# Antibody replacements against a bacterial DUF4037 domain-containing protein

Target, a bacterial DUF4037 domain-containing protein (residues unprefixed): MKNFRLLTGNLPSYDKQILKALNRGDLVSVNHRISAFIESYFDIIFAVNELTHPGEKRMIDYAKEHAKFLPKDFEENMNELLSSIGSNINDVENNLKTIIKNLEDII

Starting Fv (H: heavy, L: light, each chain numbered sequentially): VH: EVQLVESGGGLVQPGGSLRLSCAASGFTFDDDYAHWVRQAPGKGLEWVARIRTYYGSIRYADSVKGRFTISADTSKNTAYLQMNSLRAEDTAVYYCARSYAGEDYPLFAADYWGQGTLVTVSS VL: DIQMTQSPSSLSASVGDRVTITCRASQDIPEVYKQFRAWYQQKPGKAPKLLIYWTSTLYSGVPSRFSGSGSGTDFTLTISSLQPEDFATYYCQQHFRGRWTFGQGTKVEIK

This is the structural model for those sequences.
Amino acid sequence: MKNFRLLTGNLPSYDKQILKALNRGDLVSVNHRISAFIESYFDIIFAVNELTHPGEKRMIDYAKEHAKFLPKDFEENMNELLSSIGSNINDVENNLKTIIKNLEDII
Amino acid sequence: EVQLVESGGGLVQPGGSLRLSCAASGFTFDDDYAHWVRQAPGKGLEWVARIRTYYGSIRYADSVKGRFTISADTSKNTAYLQMNSLRAEDTAVYYCARSYAGEDYPLFAADYWGQGTLVTVSS
Amino acid sequence: DIQMTQSPSSLSASVGDRVTITCRASQDIPEVYKQFRAWYQQKPGKAPKLLIYWTSTLYSGVPSRFSGSGSGTDFTLTISSLQPEDFATYYCQQHFRGRWTFGQGTKVEIK
Repeated sequence: MKNFRLLTGNLPSYDKQILKALNRGDLVSVNHRISAFIESYFDIIFAVNELTHPGEKRMIDYAKEHAKFLPKDFEENMNELLSSIGSNINDVENNLKTIIKNLEDII
Repeated sequence: EVQLVESGGGLVQPGGSLRLSCAASGFTFDDDYAHWVRQAPGKGLEWVARIRTYYGSIRYADSVKGRFTISADTSKNTAYLQMNSLRAEDTAVYYCARSYAGEDYPLFAADYWGQGTLVTVSS
Repeated sequence: DIQMTQSPSSLSASVGDRVTITCRASQDIPEVYKQFRAWYQQKPGKAPKLLIYWTSTLYSGVPSRFSGSGSGTDFTLTISSLQPEDFATYYCQQHFRGRWTFGQGTKVEIK
């Protein structure tokens, strides 16, 4: 299991890195940073629920089935973040703030 | 030099309201946890509420939920506690405390505290 | 709804003594939160001061005679050689899901 202190301390750092890449128009960097953000987000959820990480497949379904503590609007927040990459980059900032705000209730 | 200065305490009747302020200097409340912790006379510490200033996430102790509202104004470098429907058991010194949310700092522990402001709820 | 119980509630010791204060959670908590345990010192009329965070990490400027450790639902503060300035009340703290719970305090008096 990854060090939980490092994950919770670094998640806002990924948020800021994504916004910097958006500001300079670097979509490849945005995708890399969003992937890292999502990885850390799920690692935190699995850690607070004492779940073994299921691997990258079906993480939303696995969390819904097994996690006792989920952020508010968990699945909707993830789906909106992922869909905003392809349709409206400017909404990524608002999605990330909402995701972290809702995660804060379980960490 | 880091300082937190509480203000707004005083004497109030049961059912009344007060607004406490916590002004920060020597650092910026841009993304920190601001906490309120109270201590009734002769008693121990009791956590009251916290806000993460950049994201606005908020948690309350069950004893104050629905009556107290925590907020922050980062442009004024100040956190607030609005206390409504005050009860005698809310009588305490109210401390403002900070927990830094960044890497390599004491996450989820209070590294800076103000001097406290006394709230007395009495007829 | 986690309560933290400190023991002892008070103690009296001589300068140079080894002092141990224990804090126990009322319930088991997920392992990831067991690291978020802190100790504070408070002298009369003053705000608390951080001594130990993350169970065993010494806060900057705190004398090395202070140490912390934890096991299961219990964690401890140890003062290896009590000094006159260590006369104070000590509080443990546990972080759990965005909330803090403090122990009831341990008053340390110098004989």

Every structure and binding effect described here was computed, not measured.

## 1. H:Y54V + H:S57W

Both replacements were in CDR-H2, where H:Y54 lay against K97 and H:S57 against K101 and E104. Predicted binding was reduced, and the starting design remained the baseline.

H:W57 reached additionally to P12 and I100, but H:V54 had no lasting contact. H:R52 lost its salt bridge to E104, and H:Y55 its hydrogen bond to D15. The bulky indole may have unsettled its neighbours, or valine may have been too short.

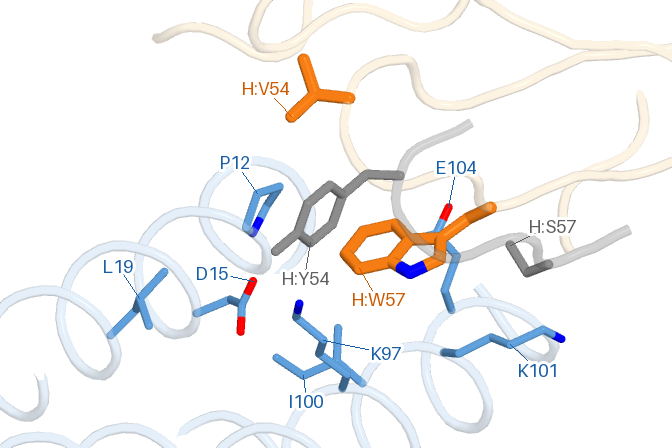
H:S57W and H:Y54V near P12, K97, I100, K101 and E104, with old side chains gray, new ones orange and target residues blue. Here and below, any dashes link polar atoms that lie close in one sampled model; a bond that most other predictions lack is treated as absent in the text.

## 2. H:P106V + L:R97L

H:P106 in CDR-H3 had no stable contact, while L:R97 in CDR-L3 rested on F69. The mutant was predicted to bind more tightly and became the baseline.

H:V106 met T8, L:L97 touched both F69 and I106, and H:F108 settled against I107, although the H:R50 salt bridge to E104 was lost. Leucine plausibly suited the hydrophobic patch better than arginine, but either replacement could have supplied the gain.

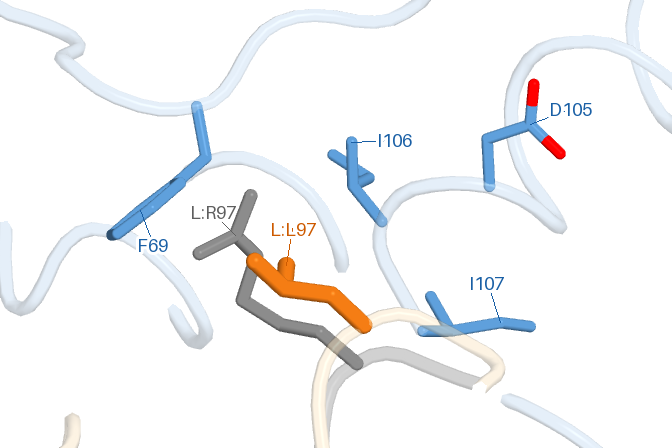
L:R97L beside target F69, I106 and I107.

## 3. H:Y54E + L:Y33M + L:W54D

H:Y54 contacted K97, and L:W54 in CDR-L2 leaned on R5. L:Y33 in CDR-L1 touched V48 and I107 and hydrogen-bonded to the I106 backbone. This mutant came out behind in the prediction and was dropped.

H:E54 and L:D54 formed salt bridges with K97 and R5, respectively, but H:E54 also approached the like-charged D15. L:M33 touched F4 and I107 without the hydrogen bond. The new ion pairs apparently did not repay the lost aromatic contacts.

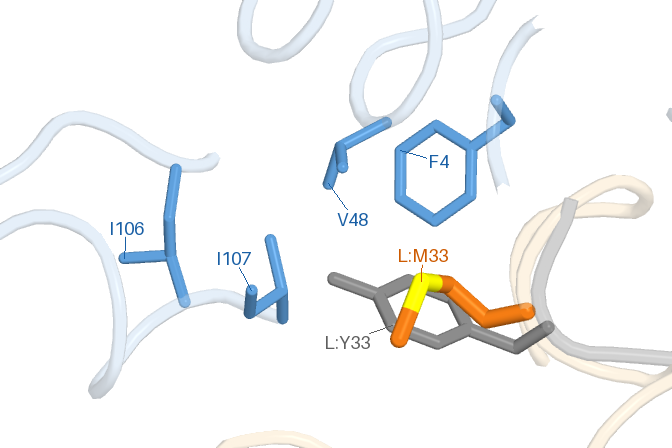
L:Y33M among target F4, V48, I106 and I107.

## 4. H:R52F + H:E103D + L:Q35K

H:R52 formed a salt bridge with E104, H:E103 in CDR-H3 touched S13, and L:Q35 in CDR-L1 lay along R5 and hydrogen-bonded to it. By the model, the mutant was far less likely to bind, so the baseline stood.

No reliable complex emerged to inspect. Removing the partner of E104 and placing a positive charge near R5 were both plausible causes.

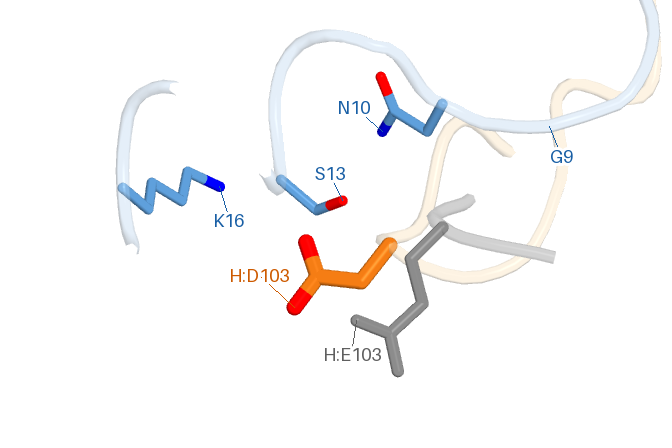
H:E103D with target G9, N10, S13 and K16.

## 5. H:R59H + H:Y105F

H:R59 in CDR-H2 only grazed D105, and H:Y105 in CDR-H3 rested against R5. Predicted binding was essentially unchanged, and neither replacement was kept.

H:H59 hydrogen-bonded to D105, H:F105 retained the R5 contact, and H:R50 regained its salt bridge to E104. The tyrosine hydroxyl seemed dispensable, unless opposing effects cancelled.

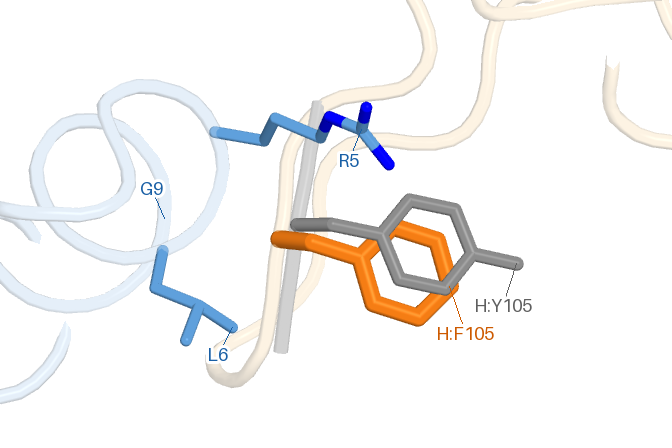
H:Y105F near target R5, L6 and G9.

## 6. H:Y33A + H:E103D

H:Y33 in CDR-H1 both pressed against E104 and hydrogen-bonded to it; H:E103 touched S13. The prediction was for weaker binding, and the mutant was set aside.

Neither shortened side chain held a contact, and H:S57 also stopped packing against E104. Lost reach was the likely cost, though the two positions could not be separated.

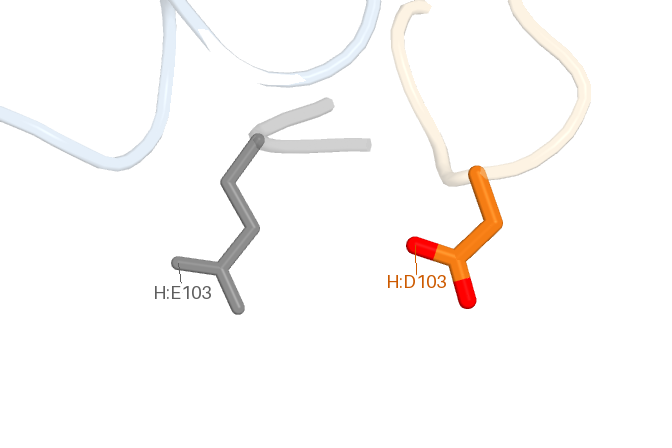
H:E103D with the old binder overlaid on the new pose, and no target residue near enough to draw.

## 7. H:Y33S + H:G56W + L:E31A

H:Y33 engaged E104, and H:G56 in CDR-H2 brushed K101. L:E31 in CDR-L1 hydrogen-bonded through its backbone to E50, with the two negative charges close together. Predicted binding fell, leaving the baseline in place.

L:A31 kept the backbone bond without the repulsion, while H:W56 still scarcely reached K101. H:S33 lost E104, and the H:S57 hydrogen bond moved from E104 to D105. As in mutant 6, a small residue at H:33 probably left E104 poorly held.

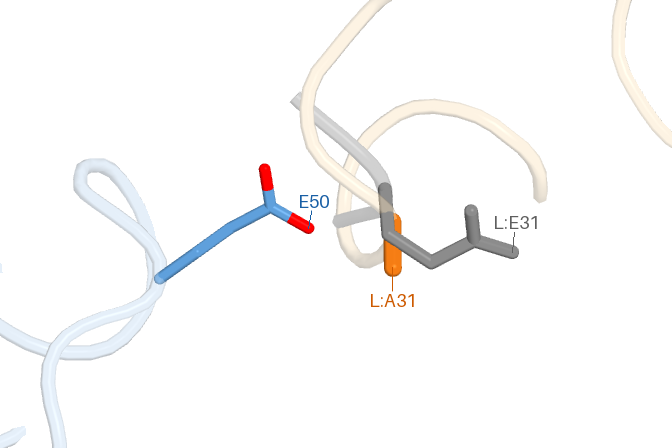
L:E31A next to target E50.

## 8. H:Y54L + H:Y55S + L:F36K

H:Y54 touched K97. Its neighbour H:Y55 spanned P12, D15, K97, I100 and K101, hydrogen-bonding to D15. L:F36 in CDR-L1 sat against F4 and R5. The mutant finished far behind in the prediction and was discarded.

The model could not place it with confidence. Losing the broad H:Y55 contact could have been responsible, as could putting lysine beside hydrophobic F4 and positive R5.

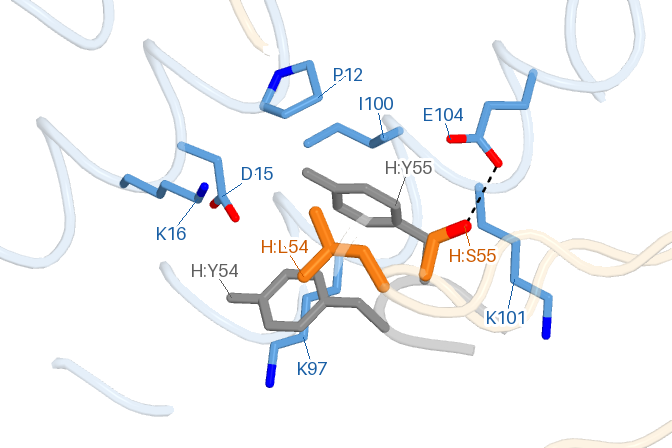
H:Y55S and H:Y54L with target P12, D15, K97, I100 and K101.

## 9. H:Y54F + H:D104H + L:Y33K

H:Y54 lay on K97, and H:D104 in CDR-H3 skimmed R5 and L6. L:Y33 contacted V48, I107 and the I106 backbone. The mutant was predicted to bind more weakly and was not carried forward.

H:F54 preserved the K97 contact, and H:H104 remained peripheral. L:K33 kept the backbone hydrogen bond and I107 but lost V48, as methionine had. The ring at L:33 may therefore have mattered, although contacts around E104 also thinned.

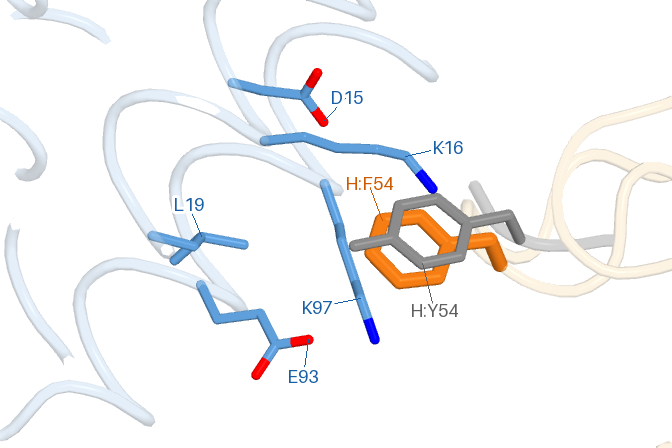
H:Y54F near target D15, E93 and K97.

## 10. H:Y105E + L:H95Q

H:Y105 rested on R5, while L:H95 in CDR-L3 touched I107 and hydrogen-bonded to its backbone. Predicted binding improved, and this mutant became the baseline.

H:E105 formed a salt bridge with R5; L:Q95 stayed against I107 without the hydrogen bond. Elsewhere, H:R50 and H:R59 paired with D105 and H:Y54 hydrogen-bonded to E93, while H:V106 eased off T8. Better charge matching was a likely contributor, though neither replacement was tested alone.

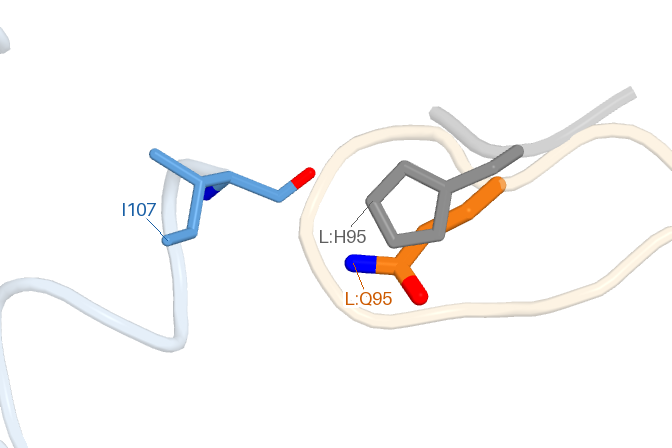
L:H95Q beside target I107.

## 11. H:Y55V + L:V32W

H:Y55 hydrogen-bonded to D15 and lay across D15, K97 and I100. L:V32 in CDR-L1 nestled against F4, A47 and V48. Predicted binding dropped sharply, and the baseline was retained.

H:V55 kept K97 and I100 but lost D15. L:W32 exchanged F4 for I107, while L:F36 lost I107 and H:F108 lost T8. Valine could not supply the hydrogen bond, and tryptophan may have crowded the hydrophobic patch.

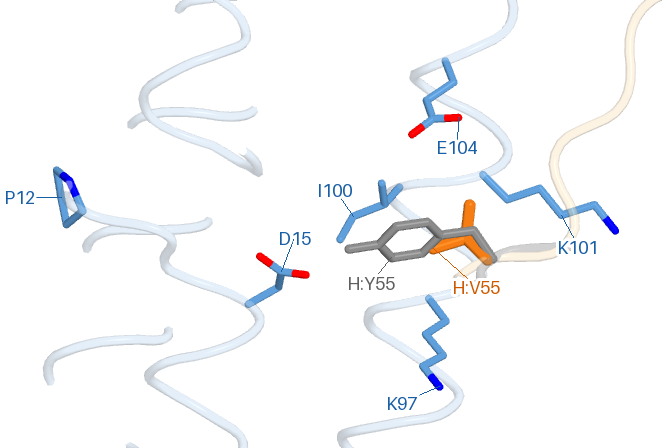
H:Y55V with target D15, K97 and I100.

## 12. H:Y55W + H:F108I

H:Y55 contacted D15, K97 and I100, and H:F108 in CDR-H3 bridged T8 and I107. The model rated this mutant much less likely to bind, and it went no further.

H:W55 preserved the tyrosine's contacts, including the D15 hydrogen bond, and added L96. H:I108, however, held no contact. That pointed toward the missing phenyl ring, although the larger H:W55 might also have disturbed H:Y54, which lost its bond to E93.

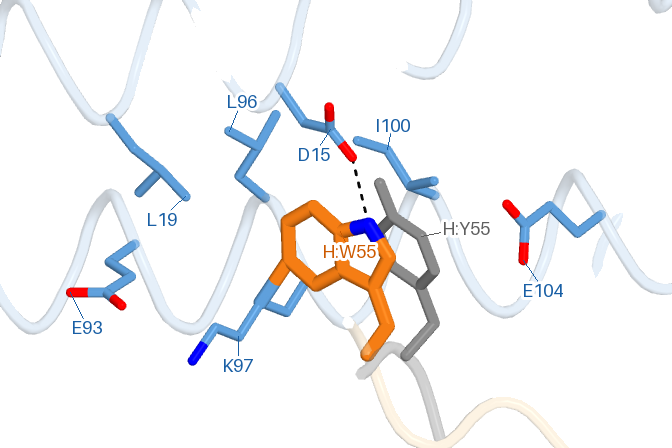
H:Y55W among target D15, L96, K97 and I100.

## 13. H:T53A + L:I29L + L:F36L

H:T53 in CDR-H2 and L:I29 in CDR-L1 had no persistent target contacts; L:F36 touched F4 and I107. The mutant came out ahead in the prediction and took over as the baseline.

H:A53 and L:L29 likewise stayed off the target, and L:L36 kept only F4. L:P30 lost F69, and L:Y33 stopped packing against I106. The contacts did not explain the gain; subtler changes in loop shape were one possibility.

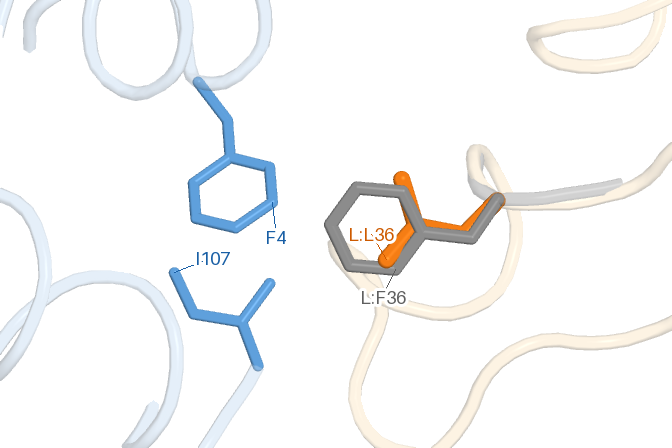
L:F36L near target F4 and I107.

## 14. H:Y54E + H:S99A

H:Y54 now hydrogen-bonded to E93 as well as touching K97, whereas H:S99 in CDR-H3 had no regular contact. Weaker binding was predicted, so the baseline stayed.

H:A99 remained out of contact. As in mutant 3, H:E54 paired with K97 but sat near D15, and here the E93 bond was also lost. Acidic neighbours probably offset the benefit of the salt bridge.

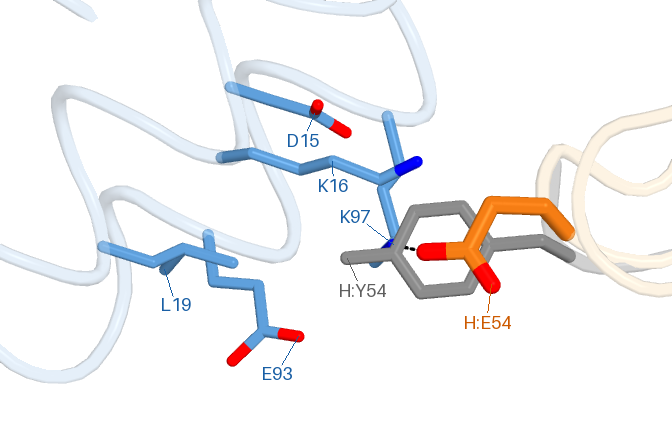
H:Y54E with target D15, E93 and K97.

## 15. H:V106I + L:G98K

H:V106 made only glancing contact with T8 and G9, as did L:G98 in CDR-L3 with E104, D105 and I107. The mutant was less likely to bind, by the model, and was not adopted.

H:I106 stayed marginal. L:K98 lay against E104 and formed a salt bridge with D105, but H:R50 lost its own bridge to D105 and H:R59 no longer packed there. The lysine may have competed for an acid that already had partners.

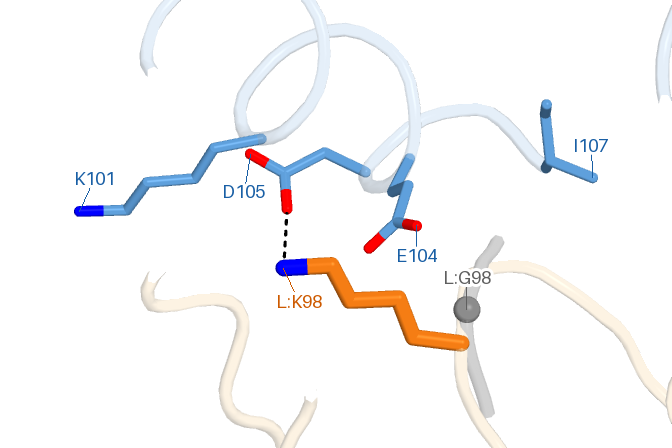
L:G98K beside target E104, D105 and I107.

## The final design and what the target favored

Mutant 13 was the best overall, carrying H:T53A + H:Y105E + H:P106V + L:I29L + L:F36L + L:H95Q + L:R97L. It was predicted to bind far more tightly than the starting design, with a confidently modelled interface.

Final sequence: VH: EVQLVESGGGLVQPGGSLRLSCAASGFTFDDDYAHWVRQAPGKGLEWVARIRAYYGSIRYADSVKGRFTISADTSKNTAYLQMNSLRAEDTAVYYCARSYAGEDEVLFAADYWGQGTLVTVSS VL: DIQMTQSPSSLSASVGDRVTITCRASQDLPEVYKQLRAWYQQKPGKAPKLLIYWTSTLYSGVPSRFSGSGSGTDFTLTISSLQPEDFATYYCQQQFLGRWTFGQGTKVEIK

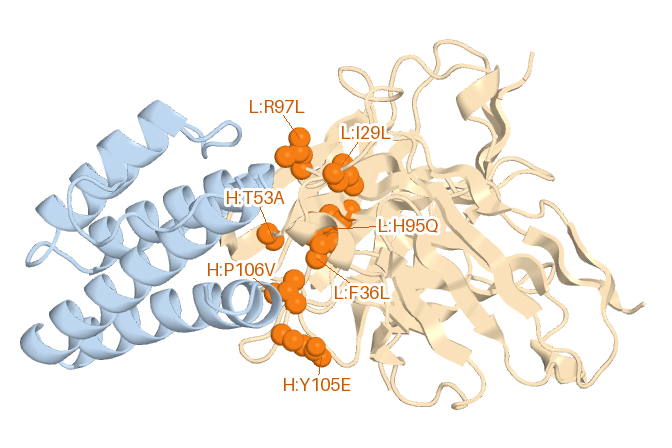
The whole final complex, with the target pale blue, the binder pale orange and side chains differing from the start as orange spheres.

Because replacements always came in groups, preferences at single positions were inferences. On the helical face around D15, K97 and I100, the predictions favored tyrosines at H:54 and H:55, combining ring packing with hydrogen bonds to E93 and D15. Every mutant altering either fell behind, by a wide margin whenever H:55 changed. The acidic E104 and D105 suited a network of H:Y33, H:S57 and arginines at H:50, H:52 and H:59, although histidine seemed tolerable at H:59.

Around F4, V48, F69, I106 and I107, the predictions favored hydrophobic side chains of fitting size: compact L:V32, leucines at L:36 and L:97, and rings at L:33 and H:108. R5 was well served by acidic H:E105 alongside L:W54, and K16 by H:D31.

The predictions argued against shrinking H:Y33, H:Y55 or H:F108, and against adding bulk at H:57 or L:32. They also disfavored an acid near D15, lysines near R5 and another positive charge at D105. A new salt bridge was no assurance of better predicted binding when it displaced existing contacts or brought like charges together.